Substitutions in a minibinder against a bacterial DUF6998 protein

The binder covers a surface of a bacterial DUF6998 domain-containing protein made up of short strands, their neighbouring loops and a helix with an exposed phenylalanine. It is a 78-residue minibinder that reaches this surface with two helices, the long loop between them and its N-terminus. All structures and binding changes here are computer predictions, not laboratory measurements.

Target sequence: MPELIQEMYAIIHKLEENFPGRHFTPDGHLVGSIGEVLASHQYGLTLMPASFEKHDARSVDGRMVQIKATQGKSIGLSSQPDYLIVIKILPNGLSEEIFNGPGRLAWDNAGKMQKNGHRPISAFKLRGLMESVEEGQCIAKV

Starting binder: QYLSHLSKEEITRYYMDDYQDYIDYKRGVLTESAGFDANGYDADGNYYERAPDPDASDEAADAADFAMFQRQLRRALA

The two are predicted to dock like this:
């Protein structure tokens, strides 16, 4: 499953090499879908239906989880989730865990509400907030 | 490790870029080197306004942020 995402990014890079100046990197809904698939596989989460509000998945121990993925340096939060996992998708299709903790922690440290209905928070800040999360409280990777 | 294919210099740049982006955001600085295009859209196609943070000149907060960056980098290079 994760191998398909890595293959996808390999194809994207090949397209960009063959067509210099043209942008093939995922954006919008595709980044979100990639993130949900990667996180569900990595943490053993059960994805909710695509129309489900606020949370994307449920953990094995029953926590409701919002999943955020970025290829960049920040994410946006439109509401306070119960639990939050943020991953950074790397150019080779692998991912880094940026945040794995209570949604309130990220929400209370996010920037001001933007016109797009989201409060931004940087990857740097999210990594820093992990010092406030007890290791035993994280949703474990499977 | 997800960064095992990178040199120590590349890892340093990776973490430094995230730290610099946060500092730029706090100070209301928008640069193309921070991964935003000329219209303010990030790599995922999202738009976030950058406005000066009244607390951007707080020397104690800046020192704490730099110390946090150093800890993140030290962990990544270990």
């Amino acid at each position: 499953m994760p191998e398909l995402i890595q293959e996808m990014y390999a194809i994207i890079h090949k397209l960009e090499e063959n067509f210099p100046g043209r942008h093939f990197t995922p954006d919008g809904h595709l980044v979100g879908s990639i993130g949900e698939v990667l996180a569900s596989h990595q943490y053993g989460l059960t994805l909710m239906p695509a129309s489900f509000e606020k949370h994307d998945a449920r953990s094995v121990d029953g926590r409701m989880v919002q999943i955020k993925a970025t290829q960049g340096k920040s994410i946006g939060l439109s509401s306070q989730p119960d639990y939050l996992i943020v991953i950074k998708i790397l150019p080779n299709g692998l991912s880094e865990e940026i945040f794995n903790g209570p949604g309130r922690l990220a929400w209370d440290n996010a920037g001001k509400m933007q016109k797009n209905g989201h409060r931004p928070i940087s990857a740097f800040k999210l990594r820093g907030l992990m010092e406030s999360v007890e290791e035993g409280q994280c949703i474990a990777k499977v | 490790q997800y960064l095992s294919h990178l040199s120590k210099e590349e890892i340093t740049r990776y973490y430094m870029d995230d730290y610099q982006d946060y500092i730029d955001y706090k100070r209301g600085v928008l640069t193309e080197s921070a991964g935003f295009d000329a219209n303010g859209y990030d790599a995922d196609g999202n738009y976030y306004e950058r406005a000066p943070d009244p607390d951007a000149s707080d020397e104690a907060a800046d020192a704490a942020d730099f110390a946090m960056f150093q800890r993140q980098l030290r962990r990544a290079l270990a």

Each trial makes substitutions in the incumbent, meaning the best design so far.

Trial 1, Y19H+Q72Y, ranks far worse than the starting design. Binder Tyr19 and Gln72, one on each helix, originally rest against target Phe124, and Gln72 also hydrogen bonds to that residue's backbone and touches target Arg127. The variant cannot be placed reliably on the target, so disruption around Phe124 is only a plausible explanation.

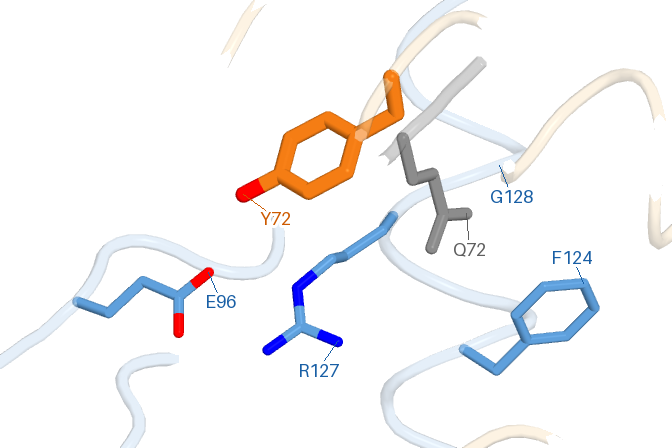
Q72Y, overlaid on the earlier design's pose, with the old side chain gray, the new one orange and target Glu96, Phe124, Arg127 and Gly128 blue. Each close-up shows one of several predicted models, with close polar atoms joined by dashes; the discussion ignores those that don't recur across predictions.

Trial 2, Y25N+A34R+F69W, underperforms in silico. On the binder's first helix, Tyr25 lies against target Pro120, while the smaller Asn25 finds no lasting partner. Binder loop position 34 loses its backbone hydrogen bond to target Lys73, and Trp69 in the second helix keeps the contact with target Phe124. Either loss could contribute.

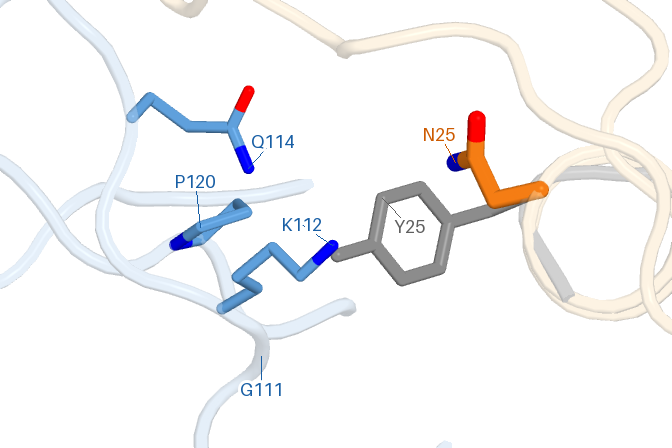
Y25N beside target Gly111, Lys112, Gln114 and Pro120.

In trial 3, Y22E+Y47S ranks worse. Binder Tyr22, in the first helix, spans target Ser122, Phe124 and Lys125. Glutamate adds a hydrogen bond to Ser122 but packs only against Phe124, suggesting that the bond does not make up for the ring's broad surface. In the binder loop, Ser47 also lacks the tyrosine's backbone hydrogen bond to target Asn116.

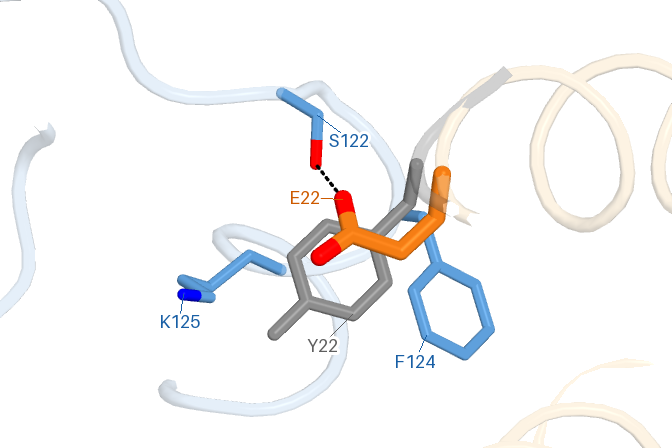
Y22E with target Ser122, Phe124 and Lys125.

Trial 4, Y48W+A51E, outperforms the incumbent in silico. Binder loop residue Tyr48 sits against target Gly76 and Pro120 and hydrogen bonds to the Gly76 backbone. Tryptophan bonds to target Ser74 instead and extends the packing to Ile75 and His118, while binder Glu49 gains a hydrogen bond to the backbone of target Lys115. The larger ring probably covers this patch more fully. Binder position 51 has no stable contact before or after, though its effect is not isolated. Both substitutions carry forward.

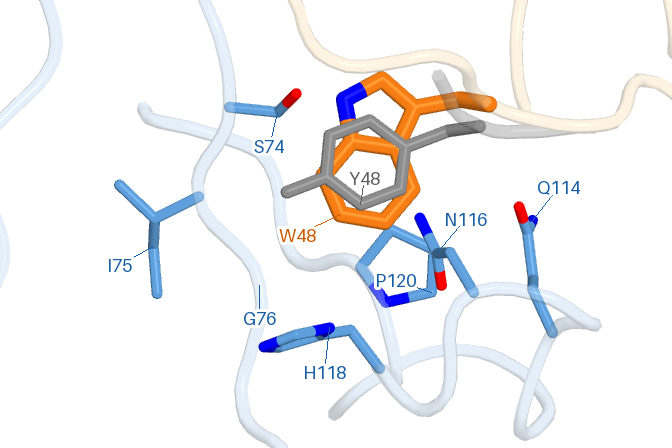
Y48W among target Ser74, Ile75, Gly76, His118 and Pro120.

Trial 5 combines Y2F+Y22H+Y25L and ranks worse than the new incumbent. Near the binder's N-terminus, Tyr2 touches target Leu90 and Glu96, but Phe2 reaches only Leu90. Binder His22 keeps the tyrosine's packing and bonds to target Ser122, while Leu25 trades target Pro120 for Ser122. New salt bridges form to target Lys73, but binder Tyr14 and Tyr15 lose packing, which may outweigh the polar gains.

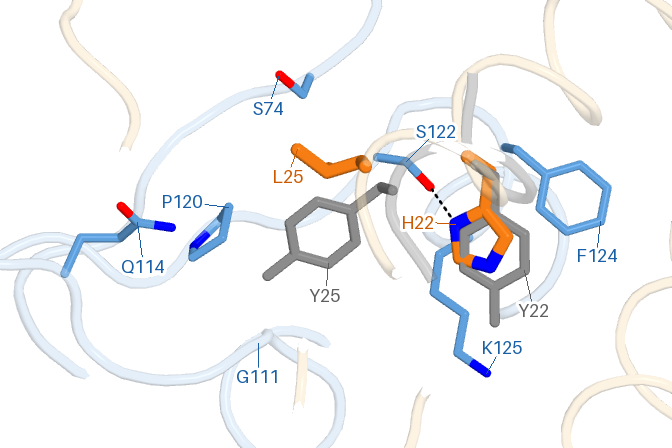
Y22H+Y25L near target Pro120, Ser122, Phe124 and Lys125.

Trial 6 combines Y22H+A34N+D58S and ranks better. Binder His22 again hydrogen bonds to target Ser122 while lying against Ser122, Phe124 and Lys125, so a polar ring seems to supply both the tyrosine's packing and the glutamate's bond. Binder Asn34 only grazes target Lys73, and Ser58 has no steady partner. Elsewhere, binder Tyr25 gains a hydrogen bond to target Gln114 as Tyr47 loses its own to target Asn116. The credit cannot be assigned to one substitution, and all three carry forward.

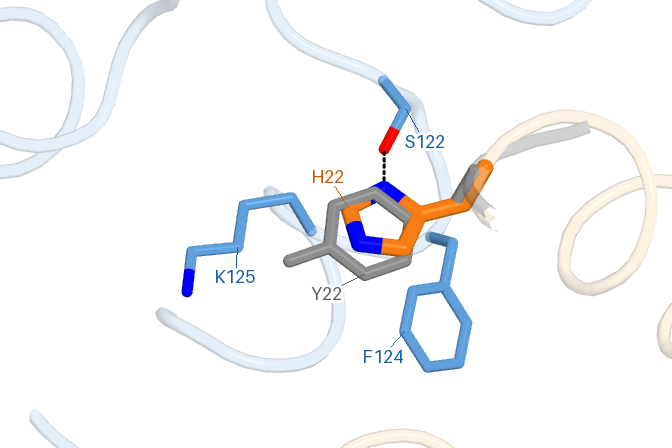
Y22H with target Ser122, Phe124 and Lys125.

With P52A+M68L, trial 7 underperforms in silico. Binder Met68, in the second helix, stretches across target Phe124, Gly128 and Glu131, and the shorter, branched leucine misses Glu131. Binder position 52 has no persistent contact in either form, but removing a proline could loosen the loop.

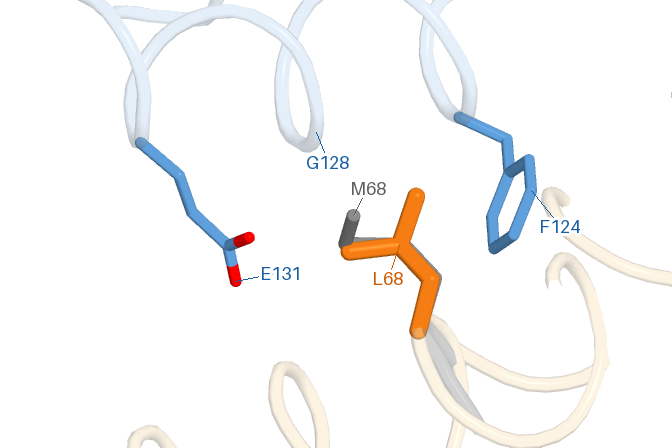
M68L facing target Phe124, Gly128 and Glu131.

Trial 8, Y2F+M68L, ranks worse. Binder Phe2 still lies against target Leu90 and Glu96, but without a hydroxyl it cannot make the incumbent's hydrogen bond to Glu96. Binder Leu68 again falls short of target Glu131, so there are two possible causes.

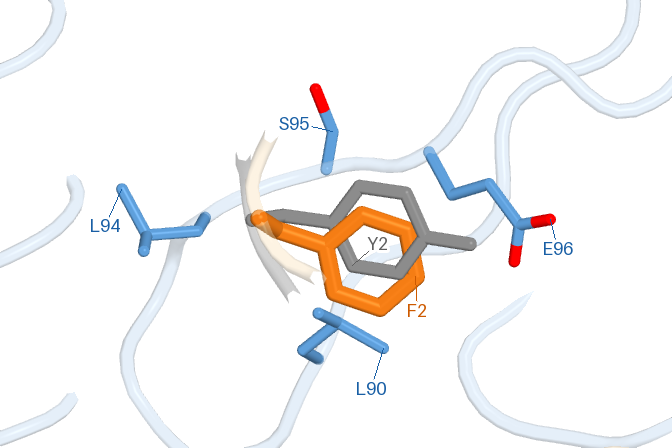
Y2F beside target Leu90, Leu94, Ser95 and Glu96.

In trial 9, Y14D+D17Y underperforms the incumbent in silico. Binder Tyr14, in the first helix, packs against target Lys88, Leu90 and Glu96 and hydrogen bonds to Glu96. Aspartate forms salt bridges with target Lys88 and Arg127, but gives up the ring's packing and brings a negative charge close to Glu96, probably a poor exchange. Binder Tyr17 merely brushes target Lys73, as Asp17 does.

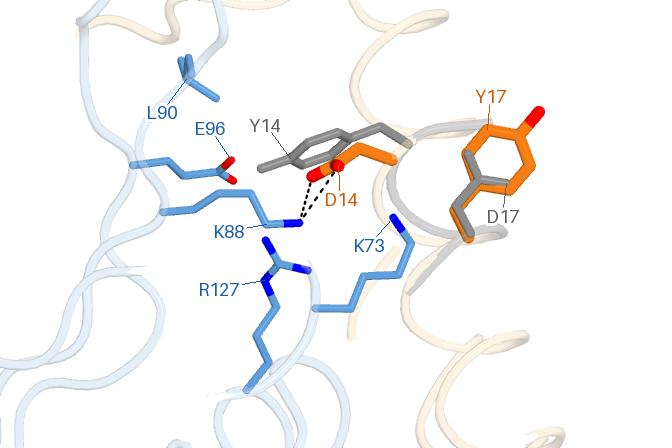
Y14D+D17Y with target Lys73, Lys88, Leu90, Glu96 and Arg127.

Trial 10 makes Y2T+H22M+D44E and ranks far worse. Binder loop residue Asp44 hydrogen bonds to target Thr70 and Gln71 and pairs backbone to backbone with target Gly28. The longer glutamate keeps the former bonds but loses Gly28, and binder Ala43 lets go of Gln71, suggesting a displaced loop. Binder Met22 retains only target Phe124. Binder Thr2 bonds to the backbone of target Ser95, but loses Leu90 and the hydrogen bond to Glu96. Any of these changes could matter.

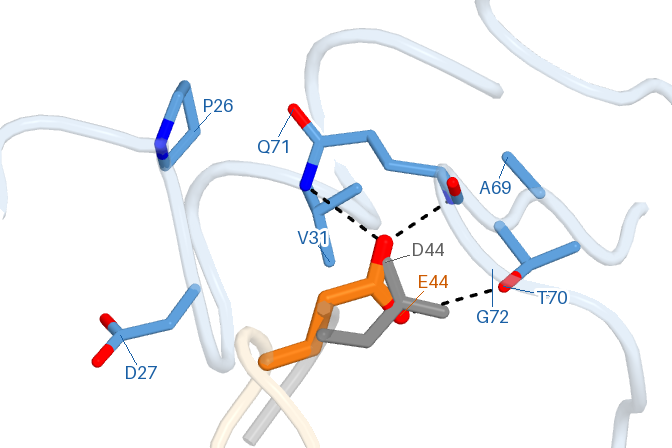
D44E among target Asp27, Val31, Thr70 and Gln71.

Trial 11, N34D+A43L+R71K, ranks worse. Binder Asp34 still skims target Lys73, Leu43 preserves the alanine's backbone bond and packing with target Gln71, and binder Lys71 maintains the second helix's salt bridge to target Glu131. The contacts do not explain the decline.

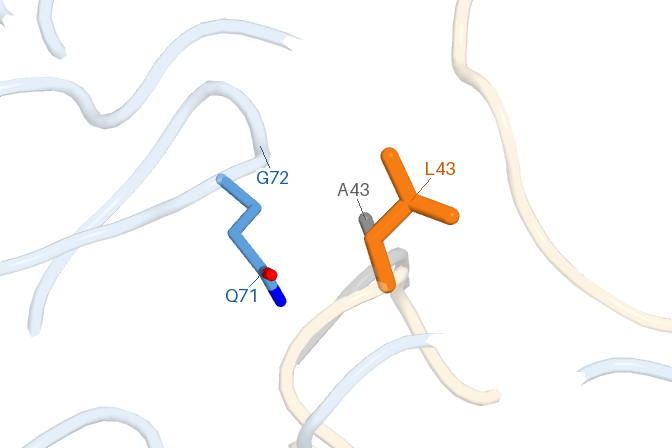
A43L next to target Gln71 and Gly72.

In trial 12, Y2F+D17S+S57L underperforms in silico by a wide margin. Binder Phe2 loses target Glu96 entirely. As in trial 5, binder Tyr14 stops packing against target Lys88 and Leu90, and Tyr15 against target Arg127, hinting that these tyrosines settle as a group. Binder Ser17 gains a hydrogen bond to target Lys73, while Leu57 in the loop makes no lasting contact.

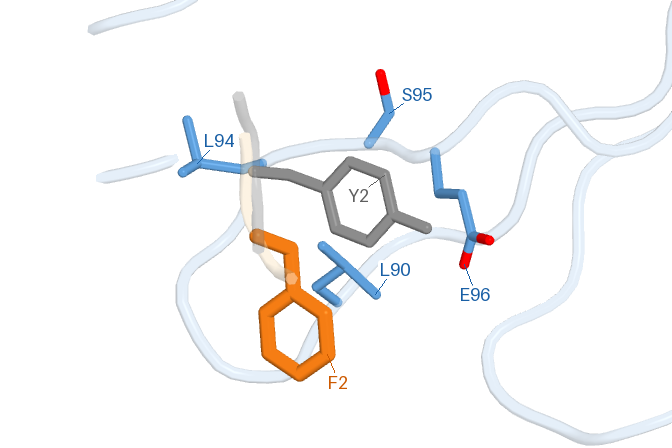
Y2F near target Leu90, Leu94, Ser95 and Glu96.

Trial 13, Y25L+F36Y+M68L, ranks about level with the incumbent, which stays. Binder Leu25 loses the hydrogen bond to target Gln114 and most contact with Pro120, and binder Leu68 again misses target Glu131. Binder Tyr36 has no steady contact. New hydrogen bonds from binder Asp21 to target Ser74 and from the Tyr47 backbone to target Asn116 may compensate. Both leucines are evidently tolerable in this combination.

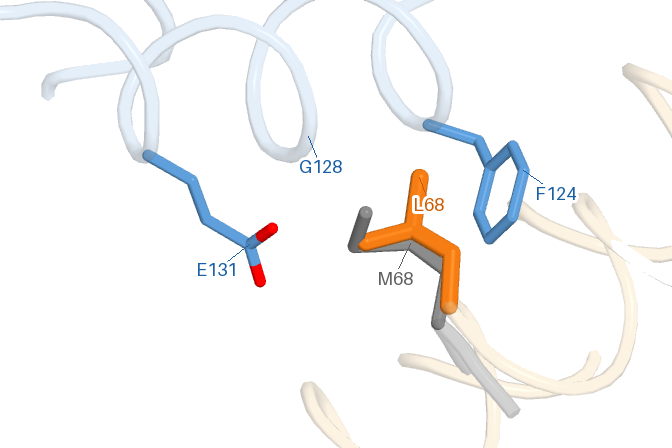
M68L alongside target Phe124, Gly128 and Glu131.

Trial 14 pairs Y25L+P52A and ranks far worse. Binder Leu25 again makes only glancing contact, while the Ala52 backbone bonds to target Lys112. Binder Asp18 switches a salt bridge from target Lys88 to Lys73, and binder Met68 loses target Glu131. Read with trials 7 and 13, this casts suspicion on removing the proline, although P52A is never tested alone.

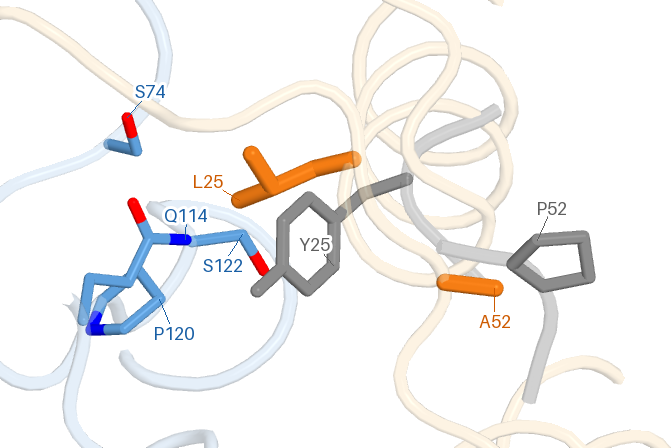
Y25L+P52A with target Ser74, Gln114, Pro120 and Ser122.

With Y2R+Y25W+E49G, trial 15 heavily underperforms in silico. Binder Arg2 loses target Leu90 and the bond to Glu96, and sits near the like charge of target Lys141. Binder Trp25 keeps target Pro120 but not the bond to Gln114. Binder Glu49 normally bonds to and packs against target Gln114 and Lys115, whereas glycine hardly reaches Gln114 and may leave the loop too flexible.

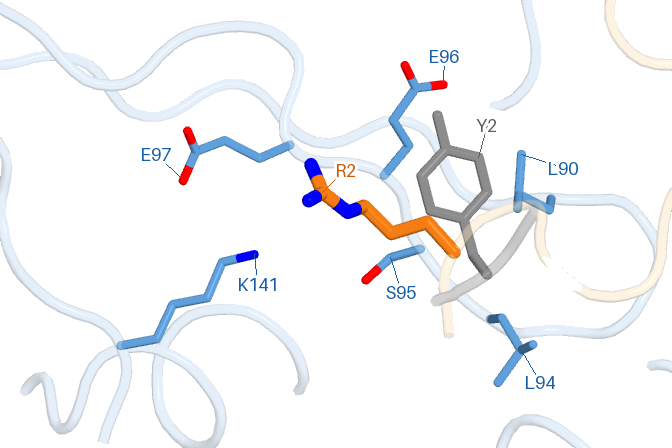
Y2R beside target Leu90, Glu96 and Lys141.

Trial 16, Y2F+Y19F+S57D, ranks far worse. Binder Phe2 again keeps target Leu90 and loses Glu96, Phe19 still rests on target Phe124, and binder Asp57 has no stable partner. Binder His22 also slips off target Lys125. These losses may contribute, but do not clearly account for the size of the drop.

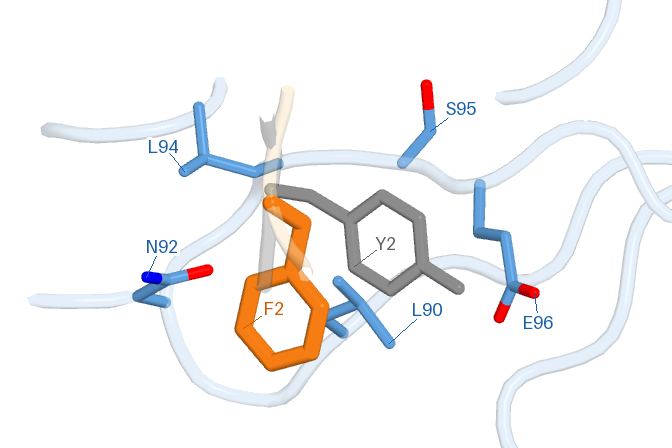
Y2F with target Leu90, Asn92, Leu94, Ser95 and Glu96.

The best design overall comes from trial 6 and carries Y22H+A34N+Y48W+A51E+D58S. It ranks far better than the start, and its interface is predicted with confidence.

Final binder: QYLSHLSKEEITRYYMDDYQDHIDYKRGVLTESNGFDANGYDADGNYWEREPDPDASSEAADAADFAMFQRQLRRALA

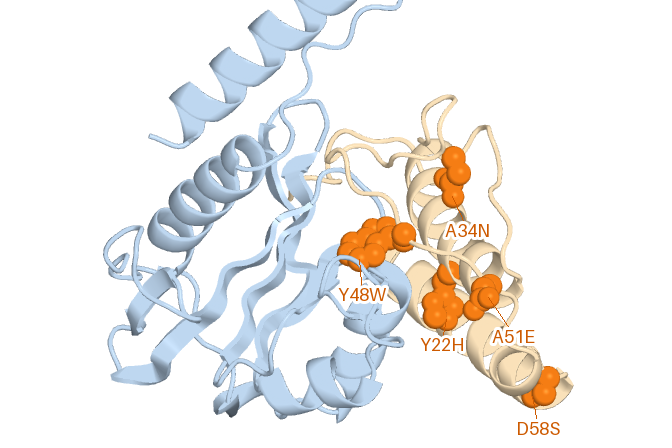
The final complex, with the target pale blue, the binder pale orange and side chains that differ from the start as orange spheres.

For this target, the predictions favor a large aromatic at binder position 48, covering target Ile75, Gly76, His118 and Pro120, and a polar ring at binder position 22 that bonds to target Ser122 without sacrificing packing. Both are inferences from combined substitutions. They also favor tyrosines at binder positions 2 and 14, whose rings meet target Leu90 while they hydrogen bond to Glu96. Every variant that replaces Tyr2 ranks worse, though always with other substitutions present.

Around target Phe124, the favored binder keeps Tyr19, Met68, Phe69 and Gln72 for packing. Charges are matched nearby, with binder Asp18 facing target Lys88 and Arg127, and binder Arg71 and Arg75 facing target Glu131. In the binder loop, the predictions favor the short Asp44 at target Thr70 and Gln71, Glu49 at target Gln114 and Lys115, and probably Pro52 for shape. They argue against placing like charges near target Glu96 or Lys141, and against giving up aromatic packing just to gain a hydrogen bond or salt bridge.